# Mutating a nanobody against a Bacillus four-helix bundle copper-binding protein

Target: MEEDAGMMAECIRLDRECAEMCGFALQAMTRNSPYAEDICQLCAKVCEACGNECSLHKHDHCQLCAESCFACAEAFRKIAS

Starting nanobody, numbered sequentially along the chain, as is the target: QVQLVESGGGVVQAGGSLRLSCAASGSISGPSILAWYRQAPGNVRRLVAAILVPNGKTNYEDSVRGRFTISRDNAENTVSLQMNSLKPEDTAIYYCNVWQDDYGGSGFTVSWGQGTQVTVSS

The predicted pose of the binder on its target:
């Protein structure tokens, strides 16, 4: 359905944005960037937003995305603290 | 893609101990976060402990701090969770997880294990 296709496209786009931010944050931490804590906090916010949006959709892929996004946000927030 | 296998779960009396182990079948070289999460019935998966590779920084959920210890064995490609002073509220499926950089890509790779059940009886 067109509505279902639109929801999948949005989840995929959010998934990609979250994954790119997490990769950037991980690299910043391992290089001891003076900005690593700020980047990890931003990463956590991006992942929470992605998780919140994906959790609103019933597709299995969107639910799995939401779980991973919330787990990612939790991990980066804890490691940055 | 790394495959993860958890082991060491089981049934234990309150106050007891268990040691969970997570073996990786692929390379976990380079920047990564190795973590244990748990999921109790009817709840979402929550972080228990994490360790940053390569610098070894660790962090724990408040309710397990001082009782659980996450550790890594680079030579064996394993991450472990020593769980002491177990309580019934620790009952959950425990999942091993790796968050790692996608070398040469623009992404971030996530790997999950299948989980191991821990049951703490009173």
């Amino acid at each position: 359905m067109e509505e279902d296709a639109g929801m999948m496209a949005e989840c995929i786009r959010l998934d990609r944005e979250c994954a790119e931010m997490c990769g950037f944050a991980l690299q910043a931490m391992t290089r001891n960037s003076p900005y690593a804590e700020d980047i990890c906090q931003l990463c956590a916010k991006v992942c929470e937003a992605c998780g919140n949006e994906c959790s609103l959709h019933k597709h299995d892929h969107c639910q799995l995305c939401a779980e991973s996004c919330f787990a990612c946000a939790e991990a980066f927030r804890k490691i940055a603290s | 893609q790394v495959q993860l296998v958890e082991s060491g779960g089981g049934v234990v009396q309150a106050g007891g101990s268990l040691r969970l182990s997570c073996a990786a079948s692929g390379s976990i070289s380079g920047p990564s976060i190795l973590a244990w999460y748990r999921q109790a019935p009817g709840n979402v998966r929550r972080l228990v402990a994490a360790i940053l590779v390569p610098n070894g920084k660790t962090n724990y959920e408040d309710s397990v701090r001082g009782r659980f210890t996450i550790s890594r064995d680079n030579a064996e490609n394993t991450v472990s969770l020593q769980m002491n002073s177990l309580k019934p509220e620790d009952t959950a499926i425990y999942y091993c997880n790796v968050w790692q950089d996608d070398y040469g890509g623009s992404g971030f790779t996530v790997s999950w294990g299948q989980g191991t059940q821990v049951t703490v009886s009173s």

Every structure and every effect on binding described here is a computed prediction, not a measurement.

## Round 1: V53A

V53A leaves predicted affinity about where it was, and the starting design remains the baseline. Valine and alanine alike only graze target T30 from this CDR2 position, so the shorter side chain gives up little.

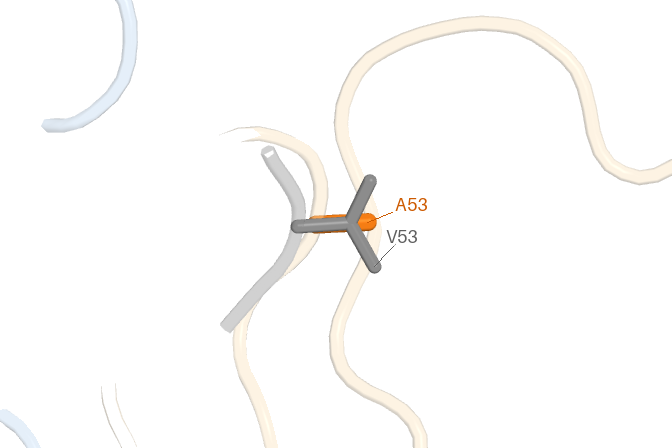
V53A, with the old side chain in gray and the new in orange; target residues, blue in these close-ups, are too distant to be drawn here. Here and below, any dashes link polar atoms that lie close in one sampled model; a bond that most other predictions lack is treated as absent in the text.

## Round 2: F108Y

F108Y is predicted to be very harmful and is discarded. In CDR3, F108 lies against target A19, C22, G23, L26 and F76, a largely nonpolar patch. With tyrosine, no reliable complex emerges, perhaps because the added hydroxyl is hard to accommodate there.

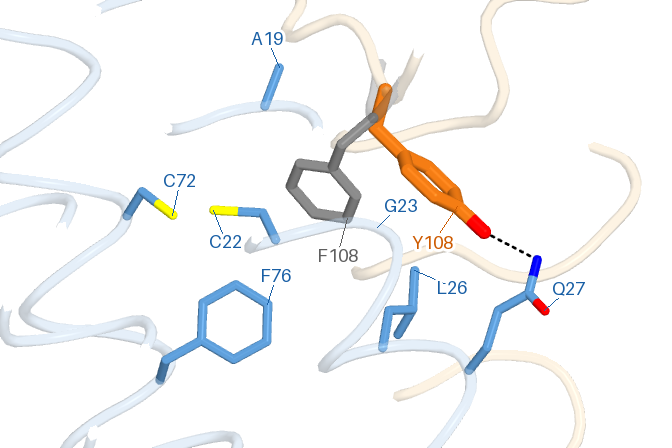
F108Y beside target A19, C22, G23, L26 and F76.

## Round 3: S32A

With S32A, predicted affinity rises, and this design becomes the baseline. Either side chain at this CDR1 position merely brushes target L26, so direct contact does not explain the gain. Elsewhere, binder K57 gains a hydrogen bond to the backbone of target A80, and the backbone of binder Y60 gains one to target K78, while binder A50 eases away from target I79.

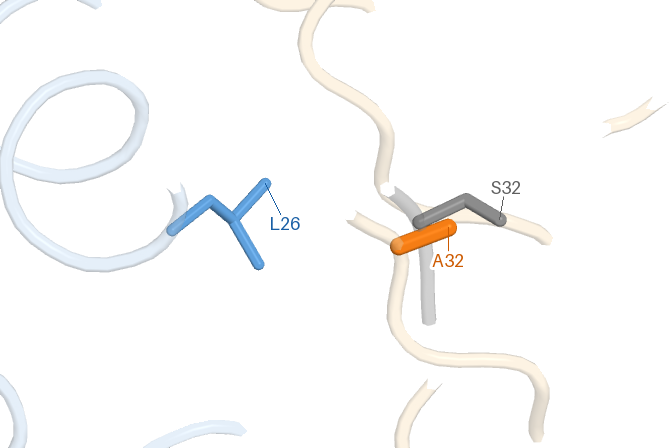
S32A near target L26.

## Round 4: I33V

I33V scores far below the baseline and is dropped. I33, in CDR1, rests against target F76 and I79, whereas the valine variant cannot be placed with confidence. Valine is only one carbon smaller, which suggests that this hydrophobic contact depends on reach.

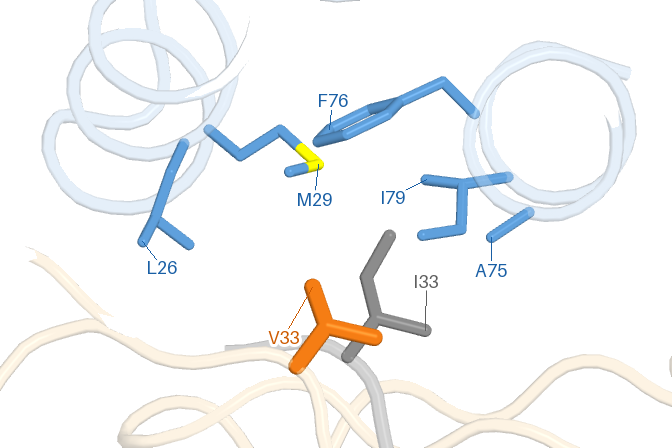
I33V with target L26, M29, A75, F76 and I79.

## Round 5: Y103V

Y103V is predicted to be harmless but no improvement, so Y103 stays. This CDR3 tyrosine only skims target Q27, and valine makes no lasting contact. The ring appears to contribute little.

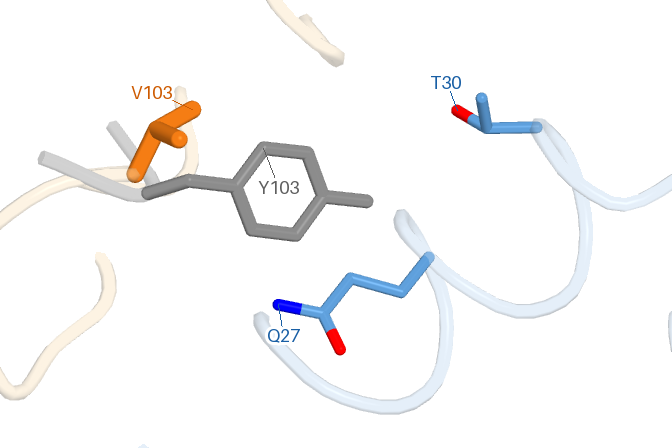
Y103V near target Q27 and T30.

## Round 6: L52I

Predicted affinity falls steeply with L52I, which is rejected. L52, in CDR2, nestles against target M29 and I79; with isoleucine, the binding mode becomes uncertain. The two are equally large and both hydrophobic, so shape is the likely issue: isoleucine branches closer to the backbone.

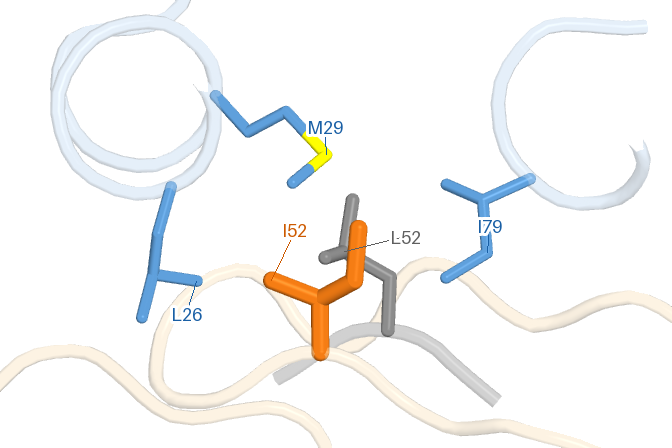
L52I among target L26, M29 and I79.

## Round 7: F108Y

F108Y, now on the S32A background, is predicted to bind more weakly and is set aside. Phenylalanine touches target A19, C22, G23, L26, C72 and F76, while tyrosine keeps only A19. A ring this enclosed seems to have no room for a hydroxyl.

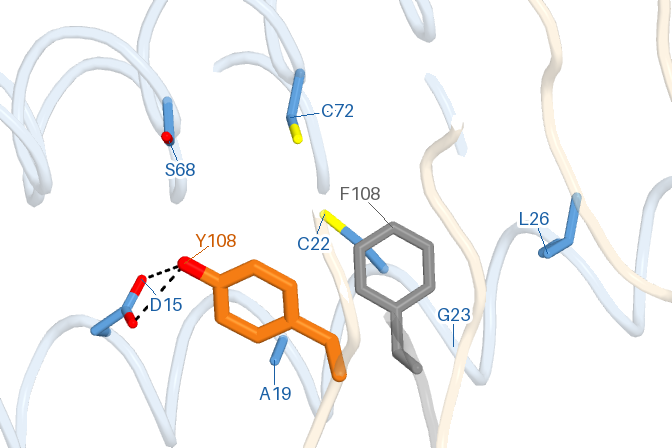
F108Y with target A19, C22, G23, L26 and C72.

## Round 8: A50Y

A50Y scores far below the baseline, and alanine is retained. A50, in CDR2, is only in glancing contact with target I79, but the tyrosine variant yields no dependable complex. Whatever space lies there is probably too small for an aromatic ring.

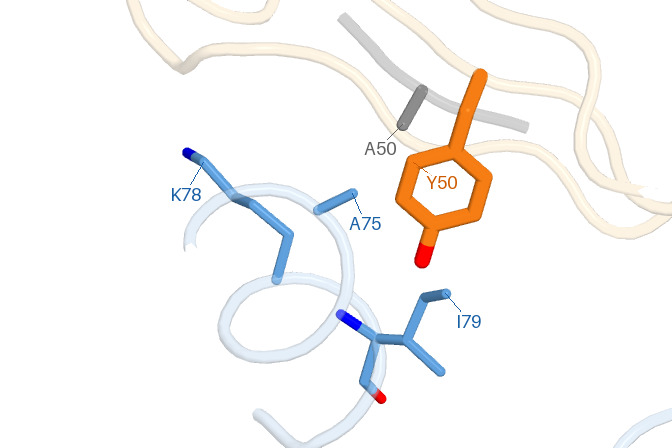
A50Y beside target A75, K78 and I79.

## Round 9: W99F

W99F is predicted to be helpful and enters the baseline. The CDR3 tryptophan lies against target A71 and C72; phenylalanine keeps both and adds A75. Binder W112 also gains a hydrogen bond to target S68, while binder K57 loses its bond to target A80. The smaller ring may sit more closely against these short side chains.

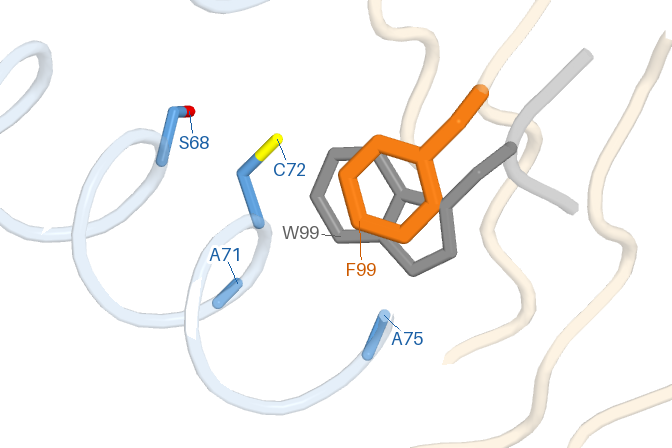
W99F with target S68, A71, C72 and A75.

## Round 10: I33L/G56N/V110M

Together, I33L/G56N/V110M raise predicted affinity, and all three are carried forward. L33 keeps target F76 and I79 and exchanges L26 for A75. In CDR3, V110 had only grazed target S68, whereas the longer M110 reaches A71 and C72. Position 56 in CDR2 has no lasting contact before or after.

Binder F99 leaves target A71 and A75 and now lies against C22, G23, L26, C72 and F76, while binder D101 loses its hydrogen bond to target Q27. The gain plausibly reflects better hydrophobic packing overall, but no single mutation can be credited.

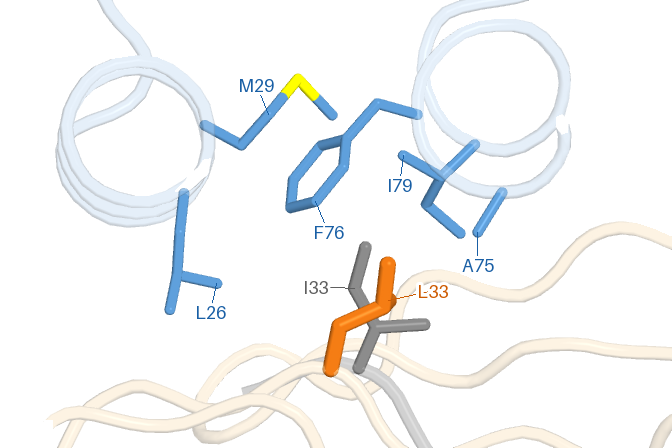
I33L with target L26, M29, A75, F76 and I79.

## Round 11: L33G

L33G is predicted to bind much more weakly and is discarded. Glycine gives up leucine's contacts with target A75, F76 and I79 and just brushes L26, presumably leaving a cavity. The salt bridge from binder D62 to target K78 also disappears, and a restored hydrogen bond from binder D101 to target Q27 does not compensate.

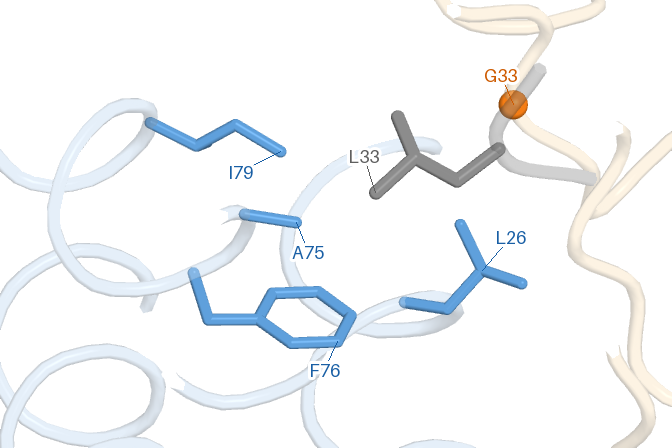
L33G with target L26, A75, F76 and I79.

## Round 12: L52K/P54R/N59F

Predicted affinity drops sharply with L52K/P54R/N59F, and none is kept. Among these CDR2 residues, L52 covers target M29 and T30, P54 meets T30, and N59 hydrogen-bonds to target S81 and the backbone of K78. No credible complex remains. Charges replace nonpolar contacts and phenylalanine cannot make asparagine's bonds, so any of the three could be responsible.

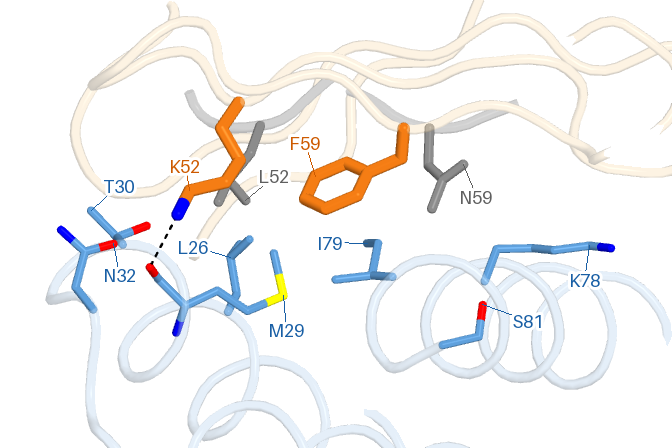
L52K and N59F with target M29, T30, K78, I79 and S81.

## Round 13: L33E/L52F/K57H

L33E/L52F/K57H also scores far below the baseline, which stands. The variant has no well-defined placement. Glutamate brings a charge to the site lined by target A75, F76 and I79, and phenylalanine adds bulk beside target M29. Histidine may be too short to reproduce the hydrogen bond from K57, in CDR2, to the backbone of target I79. These effects cannot be separated.

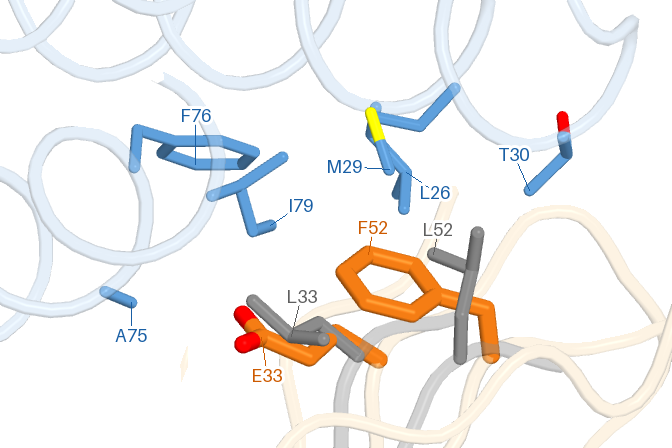
L52F and L33E with target M29, T30, A75, F76 and I79.

## Round 14: F99L

F99L lowers predicted affinity, so F99 stays. Leucine preserves the contacts with target C22, L26, C72 and F76 but misses G23, and binder L33 loses target A75. A flat ring probably fills this site more completely.

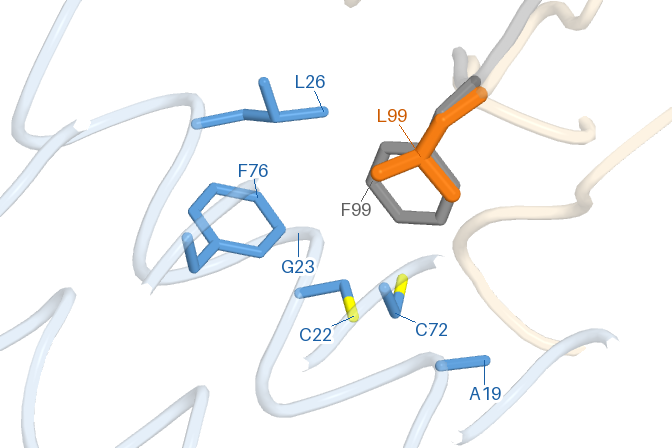
F99L among target C22, G23, L26, C72 and F76.

## Round 15: F108Y

On the current baseline, F108Y makes little difference to predicted affinity and is not adopted. F108 now lies against target G23, L26 and Q27; tyrosine keeps G23 and L26 and hydrogen-bonds to Q27. With F99 occupying the patch around target C22 and F76, position 108 has a more polar setting, which may explain why the hydroxyl is now tolerated.

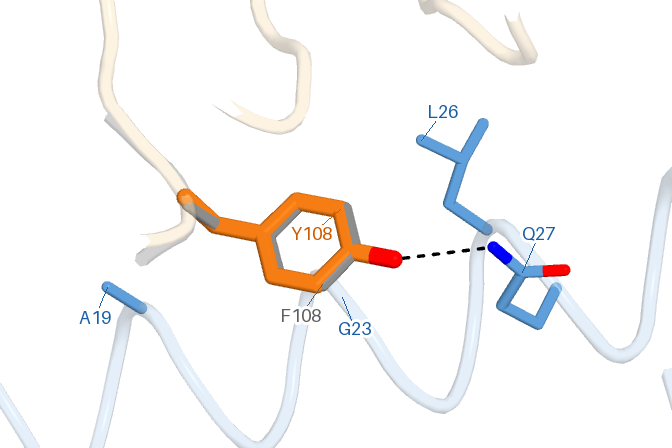
F108Y with target A19, G23, L26 and Q27.

## Round 16: F99V

F99V is predicted to be harmful and is rejected. Valine loses target C22, G23, C72 and F76 and scarcely reaches L26, while binder M110 slips off target A71. As with leucine, being hydrophobic seems insufficient when the side chain underfills the site.

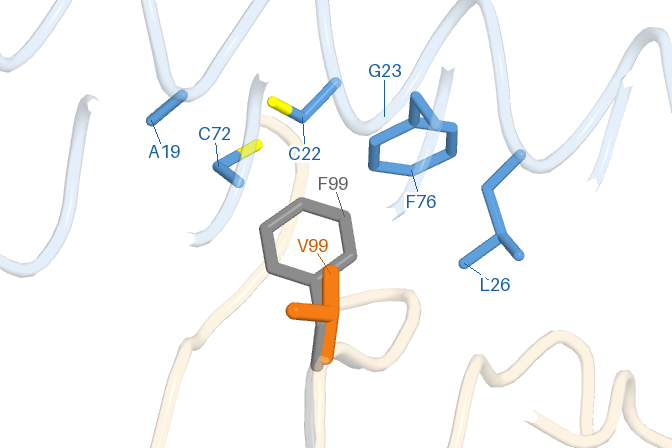
F99V among target C22, G23, L26, C72 and F76.

## Round 17: A32S/F99W/M110I

A32S/F99W/M110I is predicted to bind far more weakly, and the baseline is unchanged. S32, like alanine, only skims target L26. W99 returns to target A71 and C72, leaving C22, G23, L26 and F76, while I110 loses A71 and C72 and merely grazes S68. This largely undoes the packing established in round 10, though each mutation's share is unknown.

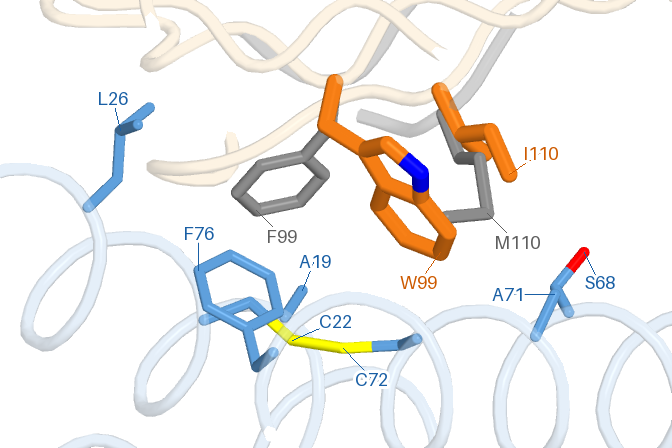
F99W and M110I with target C22, L26, S68, A71, C72 and F76.

## Round 18: L33F/F99R/M110R

With L33F/F99R/M110R, predicted affinity falls a long way, and all three are discarded. No trustworthy complex is obtained. The arginines replace side chains that covered nonpolar surface around target C72, where charge is likely costly, and F33 may crowd target F76 and I79. None is isolated as the cause.

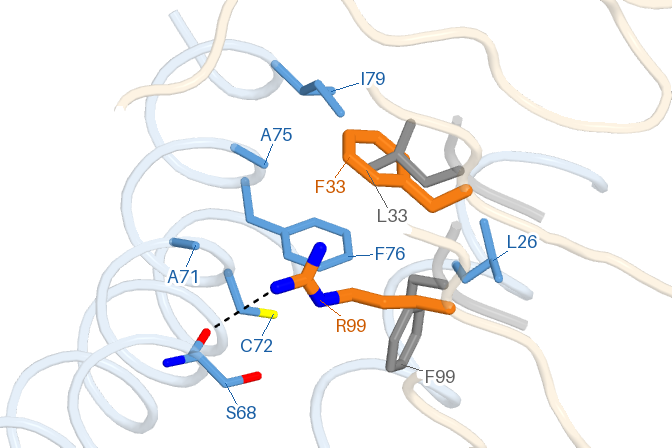
F99R and L33F with target L26, A71, C72, A75, F76 and I79.

## Round 19: L33N

L33N scores far below the baseline and is not kept. Asparagine loses target F76 and only brushes L26, A75 and I79, while binder K57 loses its hydrogen bond to the backbone of target I79. Asparagine resembles leucine in outline, so its polar amide is the likely mismatch.

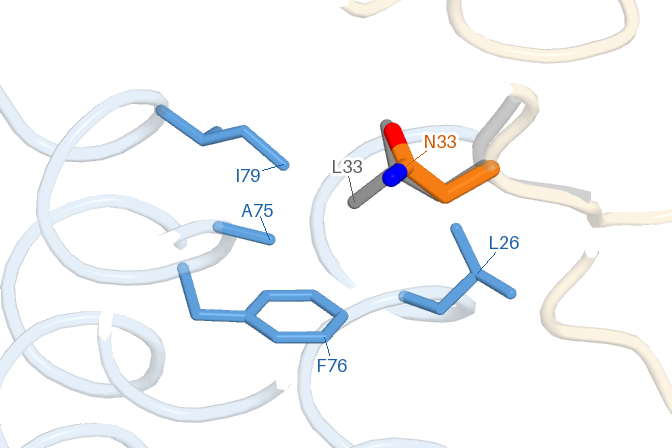
L33N with target L26, A75, F76 and I79.

## The final design

The best design is the baseline from round 10, carrying S32A/I33L/G56N/W99F/V110M. It is predicted to bind far more tightly than the starting nanobody, with a confidently modelled interface.

Final sequence: QVQLVESGGGVVQAGGSLRLSCAASGSISGPALLAWYRQAPGNVRRLVAAILVPNNKTNYEDSVRGRFTISRDNAENTVSLQMNSLKPEDTAIYYCNVFQDDYGGSGFTMSWGQGTQVTVSS

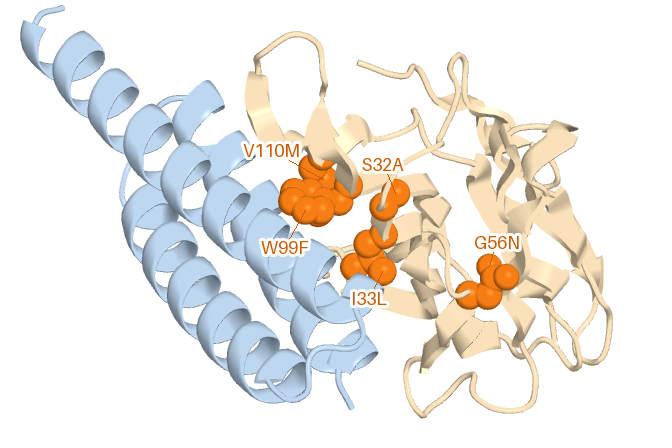
The final complex, with the target in pale blue, the binder in pale orange and the side chains that differ from the start as orange spheres.

## What this target wants from a binder

The predictions favor closely fitted hydrophobic side chains on the target's helices. Binder position 33 needs leucine or isoleucine against target F76 and I79. Position 99 does best with phenylalanine, which ends up spanning target C22, G23, L26, C72 and F76. Position 52 prefers leucine, beside target M29 and T30. Position 108 carries an aromatic ring over target G23 and L26, with tyrosine tolerated only in the background where it bonds to Q27. Alanine is favored at 32, and M110 covers target A71 and C72, although its benefit was never isolated.

Polar contacts border this core: binder R46 and D62 form salt bridges with target E74 and K78, and binder Y37, K57 and N59 hydrogen-bond to the target's backbone. None was tested alone. Binder positions 53 and 103 accept smaller side chains without predicted gain.

The changes to avoid are shortening position 33 or making it polar, shrinking F99, putting isoleucine at 52 and crowding position 50 with a large ring. Charges in the hydrophobic core also look unfavorable, though they appeared only alongside other mutations.